# Fitting a minibinder to a DUF488 protein from Agricanvirus

The surface covered by this 91-residue helical minibinder lies on a DUF488 domain-containing protein from Agricanvirus. It combines exposed aromatic side chains, several lysines and loops with accessible backbone groups. All structures and effects described here were predicted by computation, and none was checked by experiment.

Target sequence: MNVWTLQIARWKLAKERNIAFLDTTVKSAKEYAFLAPTWKMVMEHKQGSLSDTGYTQLYYELLRARYRENRQPFLKLFHDFADQDIAVACFCTPGHFCHRHLLVDILRAIAVSEHIPFCYKGELTLGEHVT

Starting binder: SPEDAEEIDEFMEALIAQGMSASEILRELERKFPRHARYLARVASERQRVLMVETYILFMNGEKEAAGEAYDRLSPEAQRLFLEYMEMINS

Structure prediction before any mutation:
């Protein structure tokens, strides 16, 4: 599996490159809501009561618990996109702290556990499109 | 602020659930949150403000391609404000 990170407003970069666009945000993710953080942890982080380190720890615990409870959505994701790159997307400005980067780490760890090839290709930007 | 943005988002989601159009929602937002409305009116035309609400609705409904097309029709200032708002209420 090849994975990119993407700010959701740059969706055309993914479309132009035939990269599957996955919305992983709390309020607008549909099919991929199982990859989203909880709204509580997002708001606590924005309000300053949860550090970057604390958020990271909670998000990893959350996704690991979801995987242990039901592996099938994660395995389906790897299976469905074995031959197509994916872009995991949210609204956060590039360079800001964002769960989409933490999600890459978790998907890598699950892929290793399931013996699936995994490559993180980076943040999808105009420079990645041949310029 | 994030608290203000969340209050506005909750109100807007309720209006969307009622089946209101983007222009009807904008009118209700302007009535409920007059300070934010006055600020937004100084930096975006009425057509741009309606389009911002339409773009929001399309994103929240999962219509990603249509939402992206609507986003592209926003002015650069409206795009920046839209993304700032969305980052506050949906991450």
């Amino acid at each position: 599996m090849n994975v990119w990170t993407l700010q959701i407003a740059r969706w055309k970069l993914a479309k132009e490159r035939n990269i599957a666009f996955l919305d992983t945000t709390v309020k607008s993710a549909k099919e991929y809501a199982f990859l989203a953080p909880t709204w509580k942890m997002v708001m606590e982080h924005k309000q300053g009561s949860l550090s970057d380190t604390g958020y990271t720890q909670l998000y990893y615990e959350l996704l690991r618990a979801r995987y242990r409870e039901n592996r099938q959505p994660f395995l389906k994701l790897f299976h469905d996109f074995a031959d197509q790159d994916i872009a995991v997307a949210c609204f956060c400005t590039p360079g800001h702290f964002c769960h989409r980067h933490l999600l890459v780490d978790i998907l890598r760890a699950i892929a290793v556990s399931e013996h699936i090839p995994f490559c993180y290709k980076g943040e999808l930007t105009l420079g990645e499109h041949v310029t | 602020s994030p608290e203000d943005a969340e209050e506005i988002d909750e109100f807007m989601e309720a209006l969307i659930a009622q089946g209101m159009s983007a222009s009807e929602i904008l009118r209700e937002l302007e009535r409920k949150f007059p300070r934010h409305a006055r600020y937004l009116a100084r930096v975006a035309s009425e057509r741009q403000r309606v389009l911002m609400v339409e773009t929001y609705i399309l994103f929240m409904n999962g219509e990603k391609e249509a939402a992206g097309e609507a986003y592209d029709r926003l002015s650069p200032e409206a795009q920046r404000l839209f993304l700032e708002y969305m980052e506050m209420i949906n991450s």

Each candidate was made from the best design so far, called the reference, and compared with it.

## Candidate 1

Changing isoleucine 89 to valine was predicted to be tolerated, and the reference stayed the same. Both residues, in binder helix 6, hydrogen-bonded to target Lys27 through their backbone, an interaction that need not depend on side-chain length.

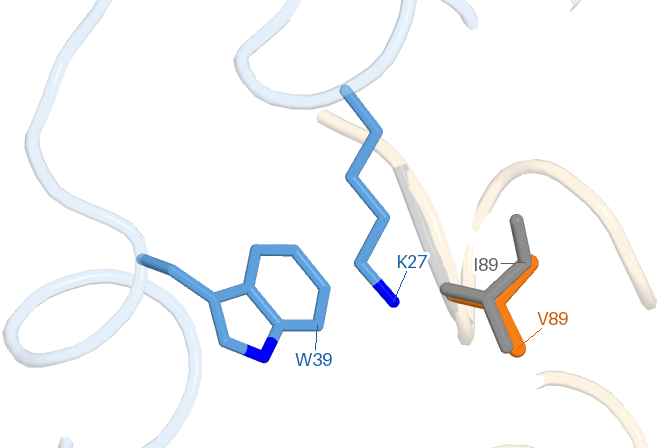
Isoleucine 89 to valine near target Lys27 and Trp39, with the old side chain gray, the new one orange and target residues blue. Throughout, dashed lines are the polar contacts of just the one model drawn; a bond that most other predictions lack is treated as absent in the text.

## Candidate 2

Glutamate 6 to lysine, methionine 60 to isoleucine and methionine 86 to threonine together ranked lower and were dropped. No reliable binding pose emerged. Binder Glu6 had formed a salt bridge with target Lys27, so charge repulsion was a plausible cause, although the methionines had also rested against target Lys27 and Phe91, respectively.

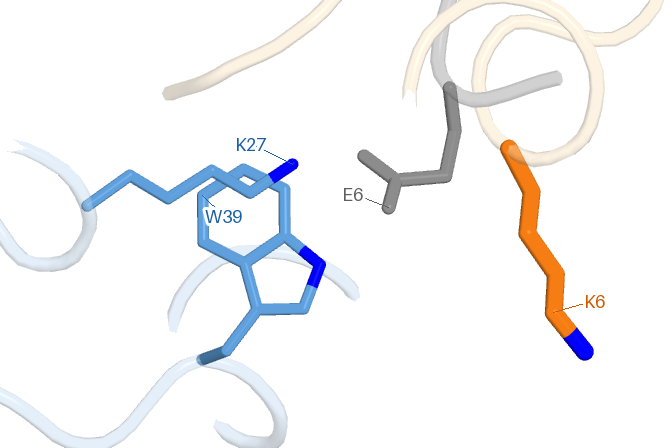
Glutamate 6 to lysine near target Lys27 and Trp39, with the variant superimposed on the earlier pose.

## Candidate 3

The combination of methionine 60 to isoleucine, glycine 68 to leucine and methionine 88 to valine was predicted to be advantageous and became the reference. In binder helix 5, Gly68 had scarcely reached target Trp11, whereas leucine lay against both Trp11 and Phe21. Binder Ile60 preserved methionine's contacts, and Val88 remained peripheral. Covering the aromatic patch was the likeliest benefit, though it was not tested alone.

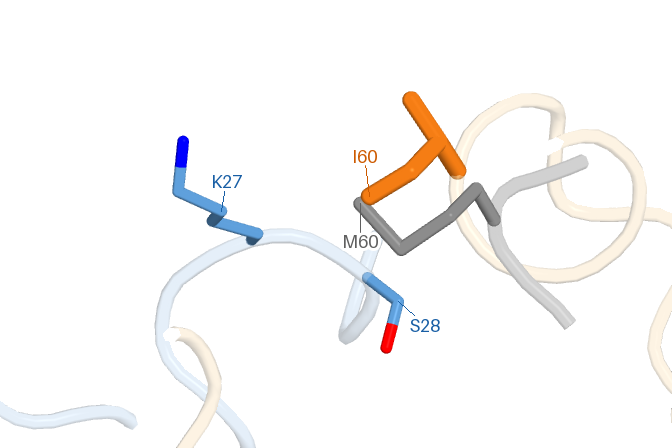
Methionine 60 to isoleucine beside target Lys27 and Ser28.

## Candidate 4

Glycine 62 to glutamine, glutamate 87 to isoleucine and asparagine 90 to glutamine ranked far lower and were discarded. In binder helix 6, isoleucine could not reproduce Glu87's hydrogen bonds to target Thr93 and His96. Binder Gln90 still bonded to target Thr25 and Ser28 but engaged the neighboring backbone differently. These changes may have outweighed binder Gln62's new contact with target Lys30.

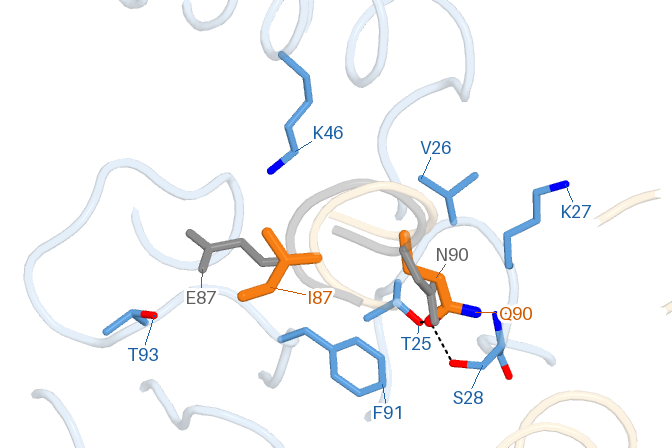
Asparagine 90 to glutamine and glutamate 87 to isoleucine, with target Thr25 to Ser28, Lys46, Phe91 and Thr93.

## Candidate 5

Substituting glutamate 69 to alanine, aspartate 72 to alanine and glutamate 87 to valine was predicted to destabilize the complex, so the reference stood. The alanines gave up helix 5 contacts with target Trp11 and a salt bridge to target Lys12, while valine lost the bonds to target Thr93 and His96. Any of these losses could have contributed.

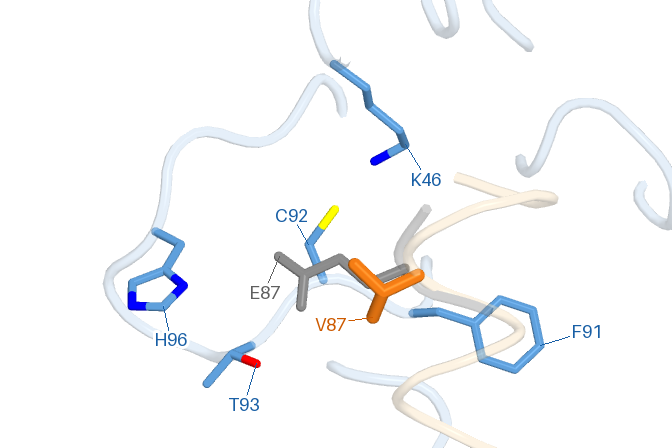
Glutamate 87 to valine among target Lys46, Phe91, Cys92, Thr93 and His96.

## Candidate 6

Glutamate 87 to serine, made alone, ranked lower and was not kept. The backbone hydrogen bond to target Lys46 survived, but the contacts with target Cys92, Thr93 and His96 disappeared. Since serine is also polar, the site apparently needed glutamate's reach and its carboxylate.

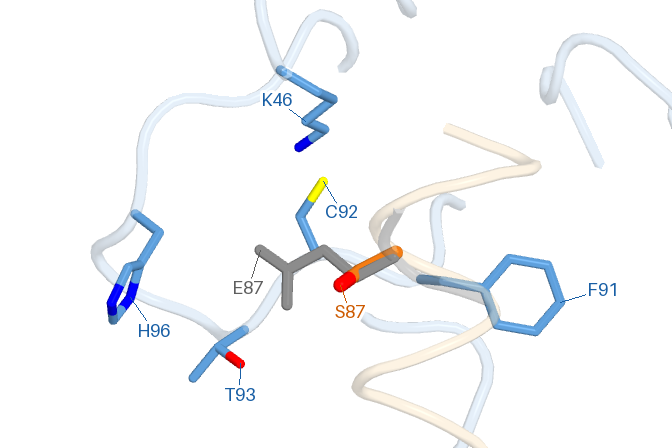
Glutamate 87 to serine among target Lys46, Phe91, Cys92, Thr93 and His96.

## Candidate 7

Asparagine 61 to glutamine, leucine 68 to glycine and arginine 80 to glutamate were predicted to be severely damaging and were rejected. The variant could not be placed on the target with confidence. Binder Asn61 and Arg80 had made little or no contact, so suspicion fell on the removal of leucine from target Trp11 and Phe21.

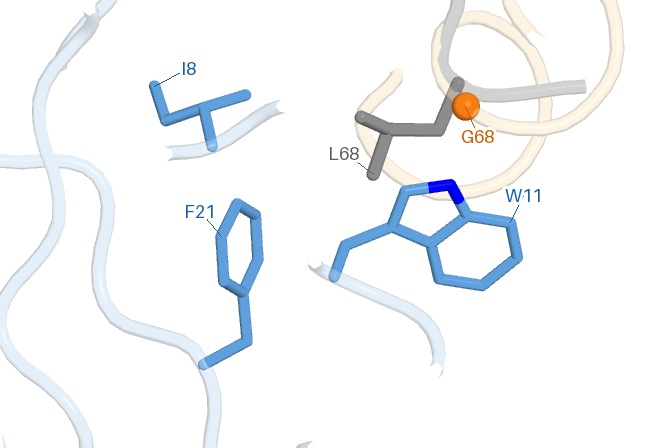
Leucine 68 to glycine beside target Ile8, Trp11 and Phe21.

## Candidate 8

Glutamate 6 to phenylalanine was predicted to stabilize the complex and was carried forward. In the reference, this helix 1 glutamate no longer paired with target Lys27; it lay against target Trp39 and Met43 and hydrogen-bonded to Gln47. Phenylalanine gave up that bond but contacted all three, plus target Lys46. A ring probably suited this largely nonpolar surface better than a charge.

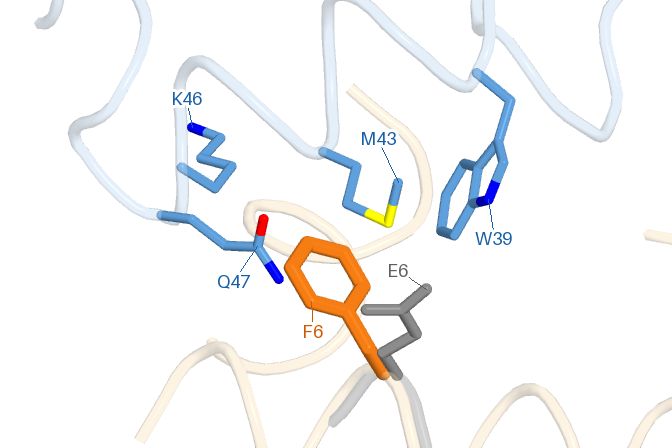
Glutamate 6 to phenylalanine against target Trp39, Met43, Lys46 and Gln47.

## Candidate 9

Lysine 64 to arginine was predicted to be neutral, leaving the reference unchanged. The helix 5 side chain stayed positive, remained against target Asp23 and also reached target Phe21. The added contact brought no evident benefit.

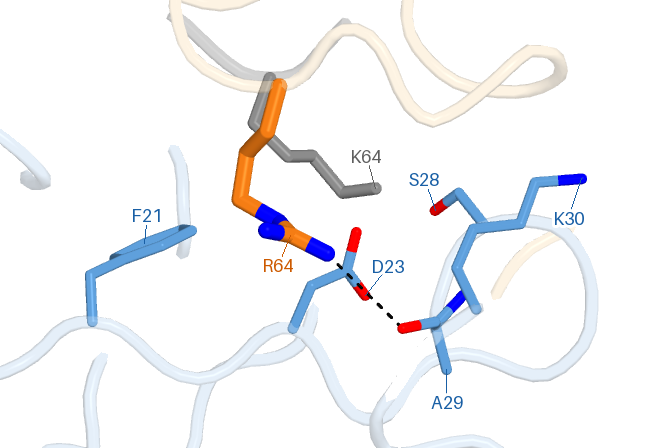
Lysine 64 to arginine near target Phe21, Asp23 and Ser28 to Lys30.

## Candidate 10

Together, glutamate 13 to proline, leucine 68 to phenylalanine and asparagine 90 to alanine ranked much lower and were set aside. Proline removed a salt bridge to target Lys27 and may have distorted binder helix 1. Alanine, in the binder's terminal loop, lost the hydrogen bonds to target Thr25 and Ser28. Phenylalanine kept leucine's partners and added target Ile8, but its own effect could not be separated.

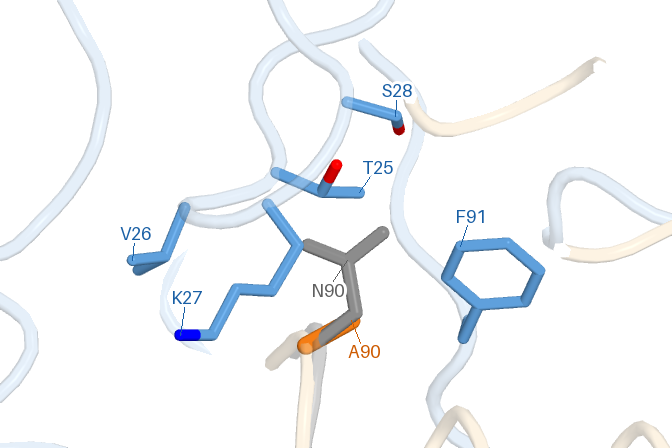
Asparagine 90 to alanine beside target Thr25 to Ser28 and Phe91.

## Candidate 11

Methionine 86 to histidine, glutamate 87 to methionine and valine 88 to glycine were predicted to destabilize the complex greatly and were not retained. Histidine left target Phe91, and the new methionine lay against target Trp39 and Lys46 instead of bonding to Thr93 and His96. Glycine made backbone bonds to target Thr25, Val26 and Lys27, while binder Asn90 lost bonds there, suggesting that the end of helix 6 had shifted.

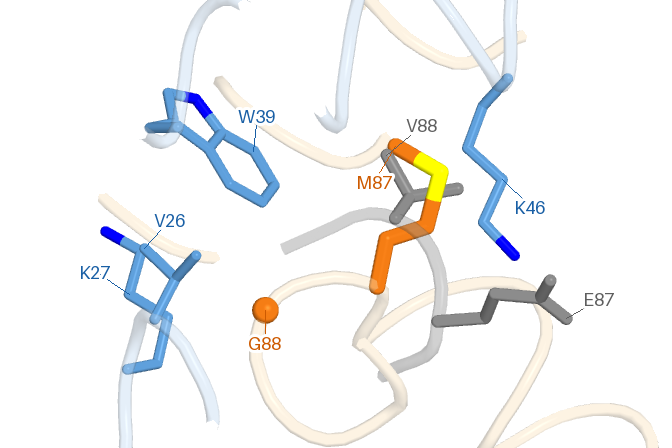
Glutamate 87 to methionine and valine 88 to glycine near target Val26, Lys27, Trp39 and Lys46, with the old binder superimposed on the new pose.

## Candidate 12

Leucine 68 to methionine, valine 88 to glutamate and asparagine 90 to glutamine ranked below the reference, which was retained. Methionine traded target Phe21 for Ile8, and glutamate only grazed target Lys46, without a salt bridge. Glutamine lacked asparagine's bonds to target Thr25 and Ser28, perhaps because the longer amide fitted this loop less precisely.

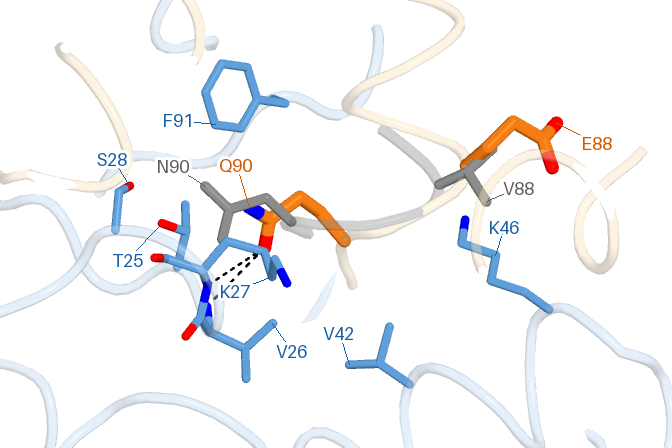
Asparagine 90 to glutamine and valine 88 to glutamate near target Thr25 to Ser28, Val42, Lys46 and Phe91.

## Candidate 13

Aspartate 9 to serine, glutamate 13 to aspartate and glutamine 48 to asparagine were predicted to be highly advantageous, giving a new reference. In helix 1, serine surrendered a salt bridge to target Lys27, but binder Asp13 maintained its own. Binder position 48 made no lasting contact before or after. Elsewhere, binder Glu10 gained a hydrogen bond to target Trp39, and binder Glu65 a salt bridge to target Lys15. Reduced crowding may have allowed better seating, but no single substitution could be credited.

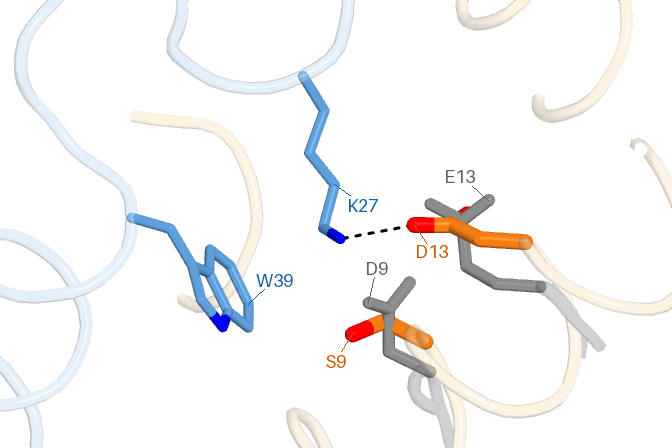
Aspartate 9 to serine and glutamate 13 to aspartate near target Lys27 and Trp39.

## Candidate 14

The substitutions leucine 68 to glycine, leucine 74 to methionine and tyrosine 85 to phenylalanine ranked far lower and were abandoned. The latter two positions stayed clear of the target. Glycine vacated the patch of target Ile8, Trp11 and Phe21, and binder Glu69 and Asp72 also lost interactions with target Trp11. Leucine therefore seemed to anchor helix 5.

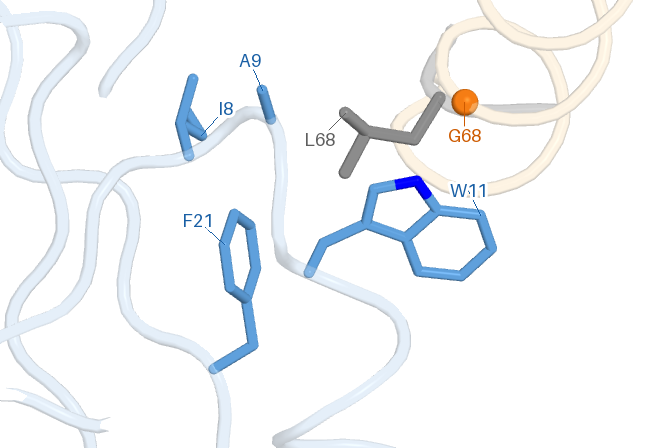
Leucine 68 to glycine beside target Ile8, Ala9, Trp11 and Phe21.

## Candidate 15

On its own, serine 9 to glutamine was predicted to be strongly damaging, so serine stayed. Glutamine pressed against target Lys27 and Trp39, which serine had only brushed. However, binder Glu10 lost its bond to target Trp39, and binder Lys64 and Glu65 left target Phe21. The extra bulk probably disturbed the binder's seating.

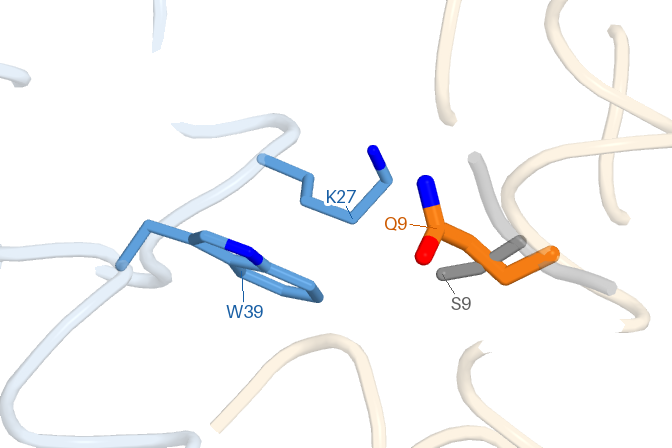
Serine 9 to glutamine near target Lys27 and Trp39.

## Candidate 16

Aspartate 13 to glutamate, phenylalanine 59 to methionine and glutamate 87 to serine ranked well below the reference, a large drop, and were rejected. Binder Glu13 kept the salt bridge to target Lys27, and binder Met59, in helix 4, still touched target Phe91. Serine again forfeited the bonds to target Thr93 and His96. Its earlier cost was smaller, so the other substitutions may have added to the loss.

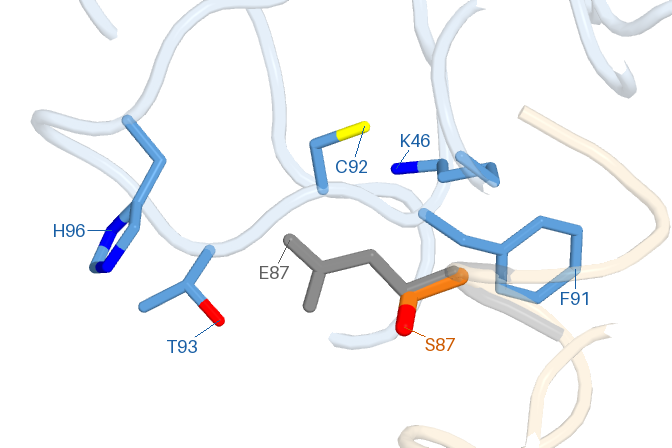
Glutamate 87 to serine with target Lys46, Phe91, Cys92, Thr93 and His96.

## What the target favored

The best design was candidate 13, which also carried the substitutions of candidates 3 and 8. It ranked far above the starting binder, and its interface was predicted with confidence.

Final binder: SPEDAFEISEFMDALIAQGMSASEILRELERKFPRHARYLARVASERNRVLMVETYILFINGEKEAALEAYDRLSPEAQRLFLEYMEVINS

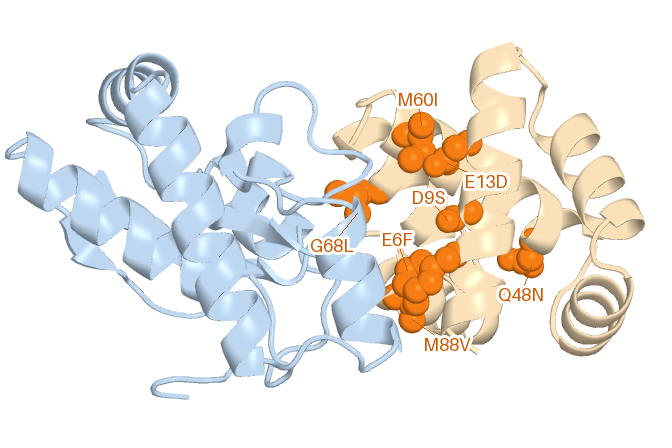
The final complex, with the target pale blue, the binder pale orange and side chains that differ from the start as orange spheres.

The predictions favored nonpolar side chains on the target's exposed aromatic patches: binder Phe6 on target Trp39 and Met43, and binder Leu68 on target Ile8, Trp11 and Phe21. They also favored polar groups of the appropriate length, with binder Glu87 reaching target Thr93 and His96, and binder Asn90 engaging the target loop from Thr25 to Ser28. Acidic binder residues 13, 65 and 72 paired with target Lys27, Lys15 and Lys12, respectively, and a small serine suited binder position 9.

Single substitutions argued against glutamine at binder position 9 and serine at 87, while conservative changes at 64 and 89 were tolerated. Combined substitutions suggested, less directly, avoiding lysine at 6, proline at 13, glycine at 68, nonpolar residues at 87 and replacement of Asn90.